Scientist: The target is TsaE, the ATPase subunit of the tRNA threonylcarbamoyltransferase complex, from Bacteroidota: MNFRAPDLPAMEEVAKQLIDLLPDDGIIVVEGEMGAGKTTLITQLCAALGVEDKVSSPTFSLVNEYRTSDDDLIFHFDLYRLEDPEEALDFGIEEYFDQGARCFIEWADRLGSYLPETHYVISIEDQEGTRSITFTKNQ

The starting nanobody, numbered sequentially, is: QVQLVESGGGLVQPGGRLRLSCAASGFTFSKFNMQWYRQSPGTERELVAAISRSGGRTDYGDSVKGRFTISRDNAKTTVYLEMNSLKPEDTATYYCSAHYVAKQYWGRGTQVTVSS

Backbone model:
């Protein structure tokens, strides 16, 4: 499925539509080049789920944890600083995946084979100021 | 009963050093990532340093990088913070924290005062 967002209000509407397509839990990879709008989109997705916390890219701790208005957990990973996939295992990333929560992952390619095979992909591209957003399920 | 007990705080002159310890009990220490936070009155808690389960990854806030060293001894269920070249802006209550997916335990804190 494909979406276009020429501005922030349009991206907010795309995020609401994506939430209707996503399951209540699971692994959601958010991919795109640096500056494409990955963290902005995750902020909008979290807002649509009723997160009131300030959503930002995780610090050097690799993960932020949020609560929705329904008291559900969301895990937001930014793996940009991950140098070796085995550091993620030492951090305990598999336990996060096992919680039955939504996991939004930026830079998930850094996980290599430790990324679960069953996941969703949201791709965001900047096309001359308009964001092109695609949604797929990975097998 | 989960406990995290910090010790080693105190009053020190600028340029001095301190070593904080945090003794843990009541949970499987080796499964938890460990952190040190600090907080001054009227501010939010600030993540200072973090260490992975095995100690294979350590990370530091920009204001303390190069001066502070986090370490852990899983056999003694203890995490440490070696603080060198202390500055007045390092004055804060330091909290030990243990984190394992959605579970976070906190110590009561130990006061560090760097007096100029």
């Amino acid at each position: 499925m494909n979406f276009r967002a020429p501005d922030l209000p349009a991206m907010e509407e795309v995020a609401k539509q994506l939430i209707d397509l996503l399951p209540d839990d699971g692994i959601i990879v958010v991919e795109g080049e640096m500056g494409a709008g990955k963290t902005t989109l995750i902020t909008q997705l979290c807002a649509a789920l009723g997160v009131e916390d300030k959503v930002s890219s995780p610090t050097f701790s690799l993960v932020n944890e949020y609560r929705t208005s329904d008291d559900d957990l969301i895990f937001h990973f930014d793996l940009y600083r991950l140098e070796d996939p085995e550091e993620a295992l030492d951090f305990g990333i598999e336990e996060y995946f096992d919680q039955g929560a939504r996991c939004f992952i930026e830079w998930a390619d850094r996980l290599g084979s430790y990324l679960p095979e069953t996941h969703y992909v949201i791709s965001i591209e900047d096309q001359e100021g308009t964001r092109s957003i695609t949604f797929t399920k990975n097998q | 009963q989960v406990q995290l007990v910090e010790s080693g705080g105190g009053l020190v002159q600028p340029g001095g050093r301190l070593r904080l310890s945090c003794a843990a009990s009541g949970f499987t220490f080796s499964k938890f990532n460990m952190q040190w936070y600090r907080q001054s009155p009227g501010t939010e808690r600030e993540l200072v340093a973090a260490i992975s389960r095995s100690g294979g990854r350590t990370d530091y806030g920009d204001s303390v990088k190069g001066r502070f060293t986090i370490s852990r001894d899983n056999a003694k269920t203890t995490v440490y913070l070696e603080m060198n070249s202390l500055k007045p802006e390092d004055t804060a209550t330091y909290y030990c924290s243990a984190h394992y997916v959605a579970k976070q335990y906190w110590g009561r804190g130990t006061q560090v005062t760097v007096s100029s």

Colleague: All structures and binding effects here are computed predictions rather than measurements.

Scientist: Binder Thr58, in CDR2, has no steady target contact. What does T58I do?

Colleague: It is predicted to improve binding and becomes the incumbent. Ile58 makes no steady contact either, so any effect is probably indirect: binder Gly55 gains a backbone hydrogen bond to target Asp90.

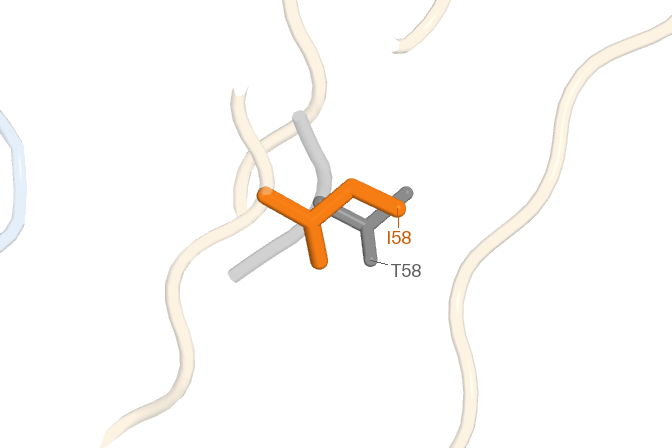
T58I, with no target residue near enough to draw; close-ups show old side chains gray, new ones orange and target residues blue. In every panel, a dashed line is a polar contact in that particular model; a bond that most other predictions lack is treated as absent in the text.

Scientist: In CDR2, Arg53 touches target Asp90 and salt-bridges Glu95, while Ser54 hydrogen-bonds to Asp90. What about R53N+S54R?

Colleague: The calculation strongly disfavors it and finds no reliable pose. Losing the salt bridge may matter, but the two swaps can't be separated.

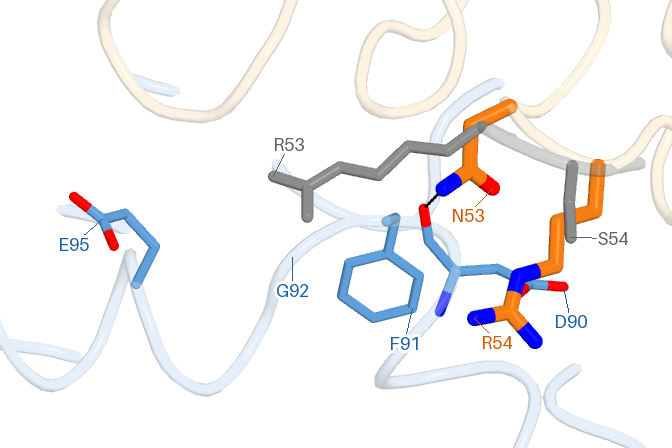
R53N+S54R with target Asp90, Phe91 and Glu95.

Scientist: Binder Ser52 also hydrogen-bonds to target Asp90. And S52E?

Colleague: Computed binding drops sharply, and the placement becomes uncertain. A longer, negative side chain probably crowds and repels the aspartate.

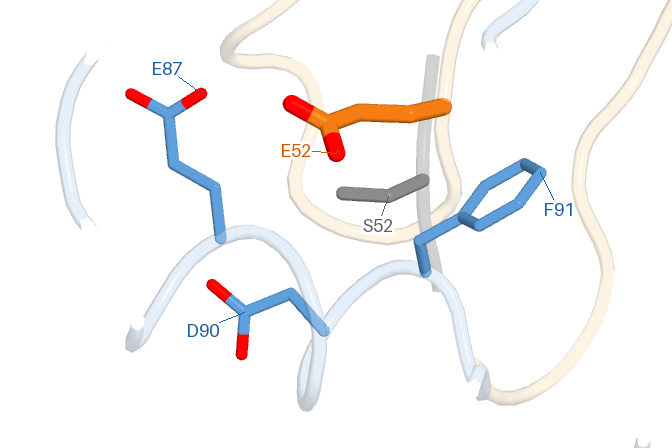
S52E with target Glu87, Asp90 and Phe91.

Scientist: Arg57, in CDR2, contacts target Leu62 and Arg81 and salt-bridges Glu87. How does R57L fare?

Colleague: It scores above the incumbent and replaces it. Leucine packs against target Phe60, Leu62, Glu87 and Phe91. Covering this largely hydrophobic patch apparently outweighs losing the salt bridge and binder His99's hydrogen bond to target Tyr96.

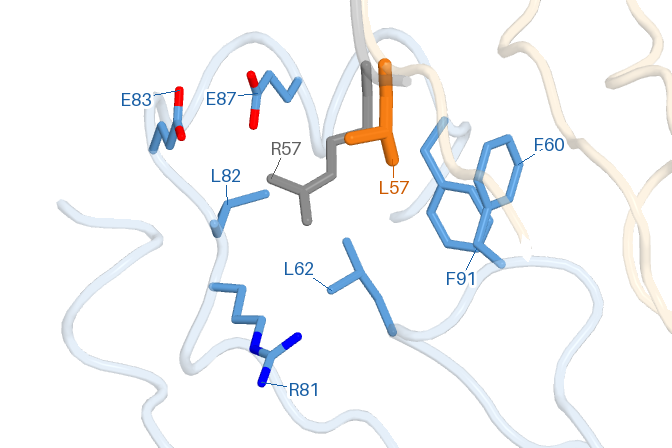
R57L with target Phe60, Leu62, Arg81, Glu87 and Phe91.

Scientist: Take S52G+R53Q+L57H. Binder Ser52 and Arg53 hold target Asp90, Arg53 also pairs with Glu95, and Leu57 covers that patch.

Colleague: That mutant is predicted to impair binding. Gly52 only grazes target Asp90, Gln53 lacks the salt bridge, and His57 hydrogen-bonds to Glu87 but leaves both phenylalanines. New hydrogen bonds seemingly don't repay those losses, though no swap is isolated.

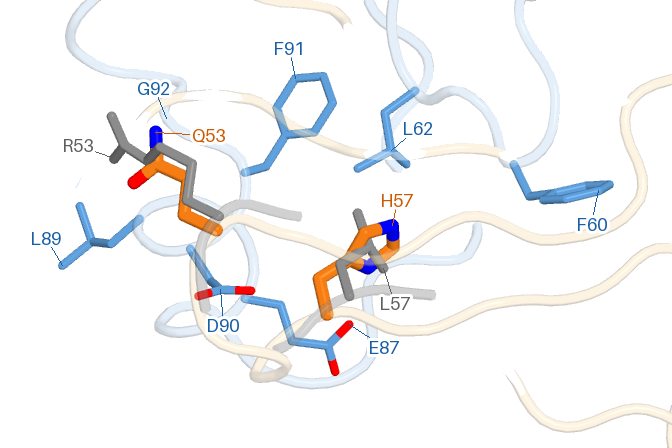
L57H and R53Q with target Phe60, Glu87, Asp90 and Phe91.

Scientist: In CDR3, Val101 rests against target Phe75, Glu95, Tyr96 and Gln99. What happens with V101A?

Colleague: It scores far below the incumbent, with no dependable pose. Trimming two methyl groups may remove packing that this particular design relies on.

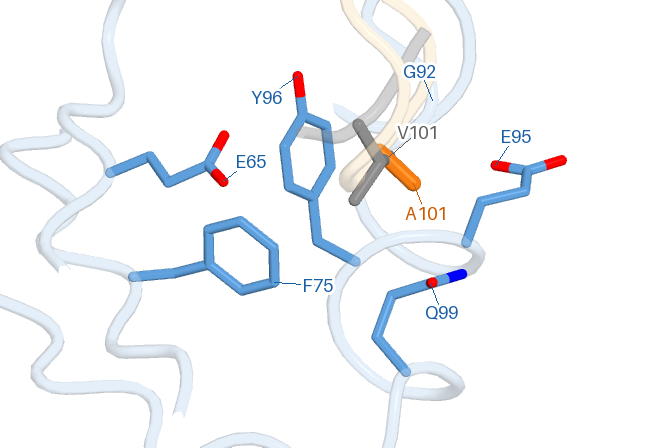
V101A with target Phe75, Glu95, Tyr96 and Gln99.

Scientist: And S54K+Y100Q+V101A? Besides those valine contacts, binder Ser54 bonds to target Asp90 and Tyr100 leans on Glu95.

Colleague: Computed binding goes up, and all three are kept. Lys54 packs against target Asp90 and retains the backbone bond, Gln100 still meets Glu95, and Ala101 loses only Phe75. Binder Arg53 gains a salt bridge to target Glu94. Added positive charge may suit this acidic surface. Alanine's effect evidently depends on its companions, but neither can be credited alone.

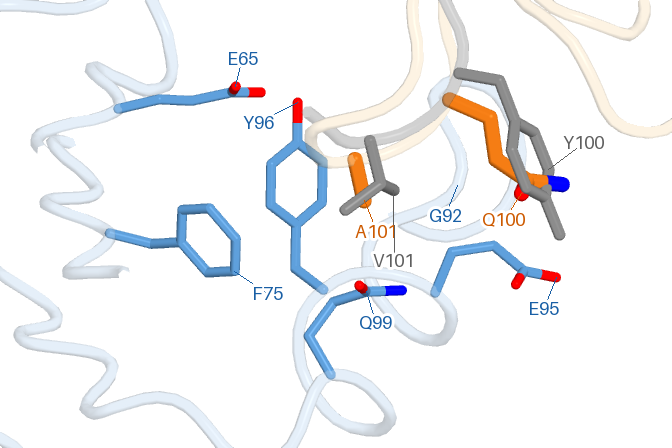
V101A and Y100Q with target Phe75, Glu95, Tyr96 and Gln99.

Scientist: Gly55, in CDR2, just brushes target Asp90. What comes of G55R?

Colleague: It is heavily disfavored by the calculation. Arginine hardly reaches the aspartate. Binder Asn33 and Ser52 lose target Phe60, and Arg53 loses a backbone bond to Asp90, despite new framework contacts. Perhaps the loop needs a shape that glycine adopts more easily.

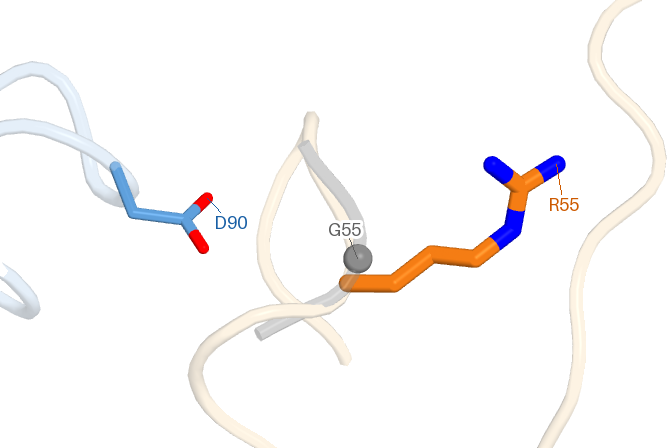
G55R with target Asp90.

Scientist: CDR1's Asn33 touches target Phe60 and Phe91, bonding to the latter's backbone. CDR2's Gly56 makes a backbone bond to target Asp90. What about N33V+G56L?

Colleague: The pair is favored and becomes the incumbent. Val33 keeps both aromatic contacts without the hydrogen bond. Leu56 keeps its backbone bond and adds packing against target Glu86, Glu87 and Asp90. Greater nonpolar coverage is a plausible reason, from either swap or both.

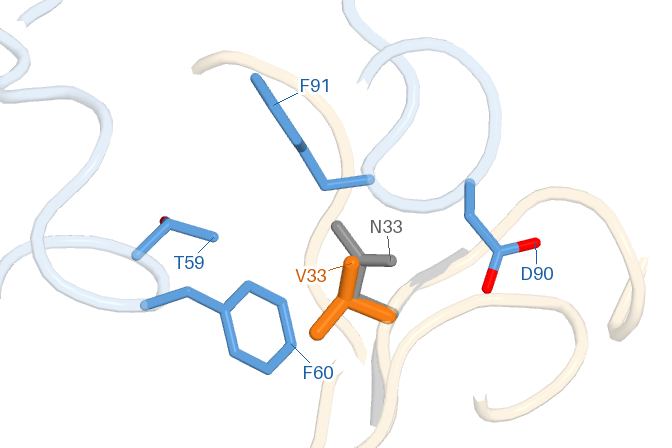
N33V with target Thr59, Phe60, Asp90 and Phe91.

Scientist: Binder Ala101 sits against target Glu95, Tyr96 and Gln99. Does A101P change anything?

Colleague: Computed binding is essentially unchanged, so alanine stays. Proline touches the same residues and seems to fit, although binder Arg53 loses target Glu94 and Gln100 loses Glu95.

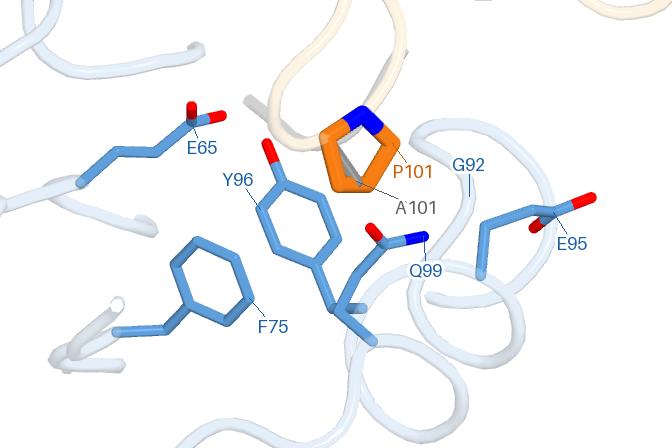
A101P with target Glu95, Tyr96 and Gln99.

Scientist: Asp59, in CDR2, lies against target Phe60. How about D59Y?

Colleague: It is predicted to impair binding severely, leaving no trustworthy pose. A ring might seem a natural partner for phenylalanine, but there may be too little room.

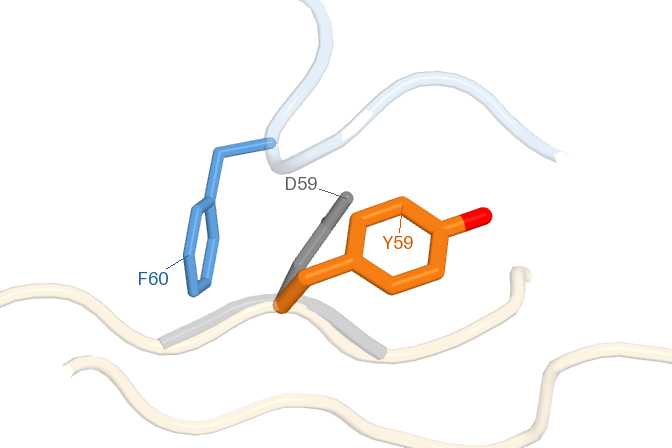
D59Y, overlaid on the earlier design's pose, with target Phe60.

Scientist: Binder Val33 touches target Phe60 and Phe91. What does V33E give?

Colleague: A steep fall in computed binding, with no convincing placement. Burying a charge against two aromatic rings is probably costly.

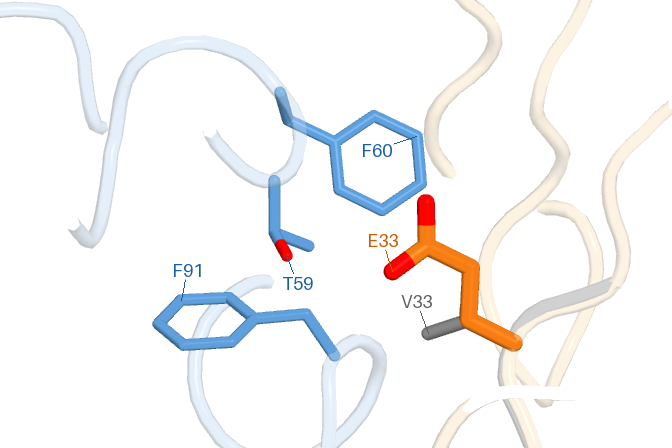
V33E, overlaid on the earlier design's pose, with target Thr59, Phe60 and Phe91.

Scientist: In CDR3, His99 hydrogen-bonds to target Glu65, and Gln100 touches Glu95. And H99K+Q100R?

Colleague: This mutant scores below the incumbent. Each new residue salt-bridges its glutamate, but binder Ala102 loses its backbone bond to target Glu65 and its contact with Leu73. The charge pairs may come at the expense of the loop's fit.

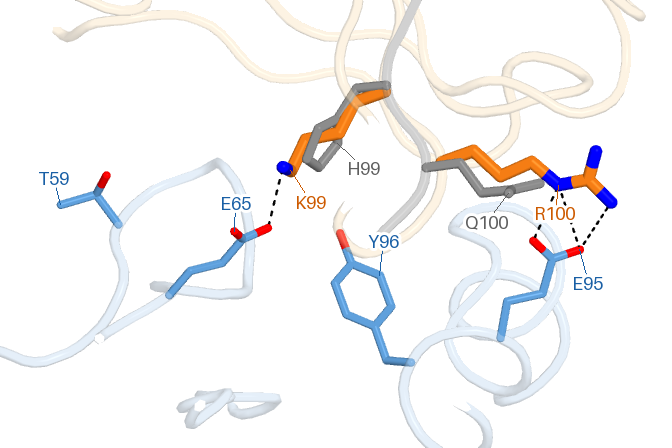
H99K+Q100R with target Glu65, Glu95 and Tyr96.

Scientist: What about V33Y, where the binder's valine meets target Phe60 and Phe91?

Colleague: The calculation disfavors it by a wide margin. Tyrosine keeps only Phe91, and binder His99 and Ala102 both lose their bonds to target Glu65. Its bulk probably pushes CDR3 out of position.

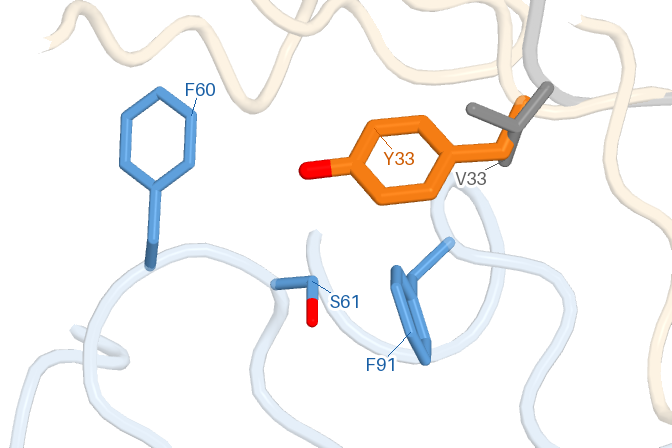
V33Y with target Phe60, Ser61 and Phe91.

Scientist: Consider L57V+D59F+H99R. Binder Leu57 contacts target Phe60, Glu87 and Phe91, Asp59 touches Phe60, and His99 bonds to Glu65.

Colleague: Computed binding goes down a long way, and the pose shifts. Val57 retains only target Glu87, Phe59 meets Phe60 and Ser61, and Arg99 salt-bridges Glu65 while binder Ala102 loses its bond there. Shorter reach at 57 and added bulk at 59 and 99 could each contribute.

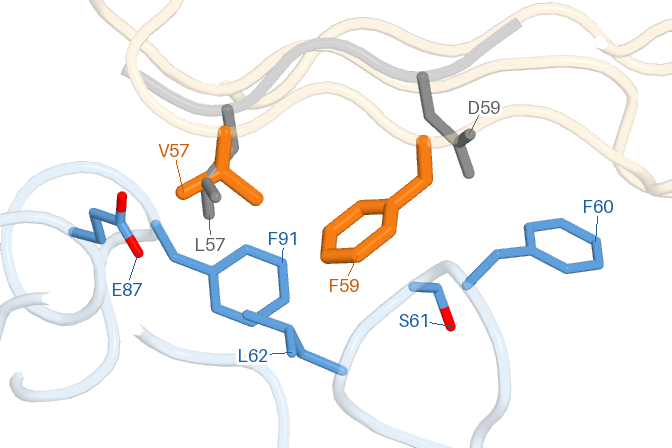
L57V and D59F with target Phe60, Ser61, Glu87 and Phe91.

Scientist: Which design comes out best?

Colleague: The one carrying N33V+S54K+G56L+R57L+T58I+Y100Q+V101A. It scores far above the start, with a confidently predicted interface: QVQLVESGGGLVQPGGRLRLSCAASGFTFSKFVMQWYRQSPGTERELVAAISRKGLLIDYGDSVKGRFTISRDNAKTTVYLEMNSLKPEDTATYYCSAHQAAKQYWGRGTQVTVSS

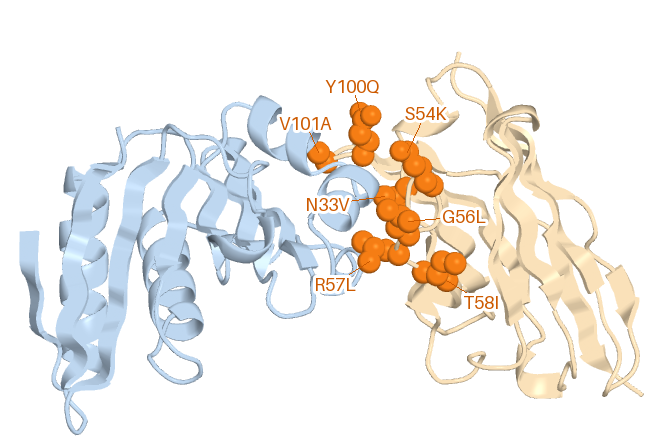
The final complex, with the target pale blue, the binder pale orange and changed side chains as orange spheres.

Scientist: What does this target want from a binder?

Colleague: The predictions favor nonpolar side chains of the right size against target Phe60 and Phe91: a compact valine at binder position 33 and a longer leucine at 57. Around target Asp90, they favor hydrogen bonds from Ser52 and the CDR2 backbone, with glycine at 55. The best design also has Lys54 and Leu56 packing there, and Arg53 pairing with target Glu94 and Glu95.

In CDR3, they favor His99 and the Ala102 backbone bonding to target Glu65, with a compact residue at 101 against Tyr96, whose best size depends on the other swaps.

They disfavor glutamate at binder positions 33 or 52, tyrosine at 33 or 59, arginine at 55, and new salt bridges that come at the cost of backbone bonds and packing.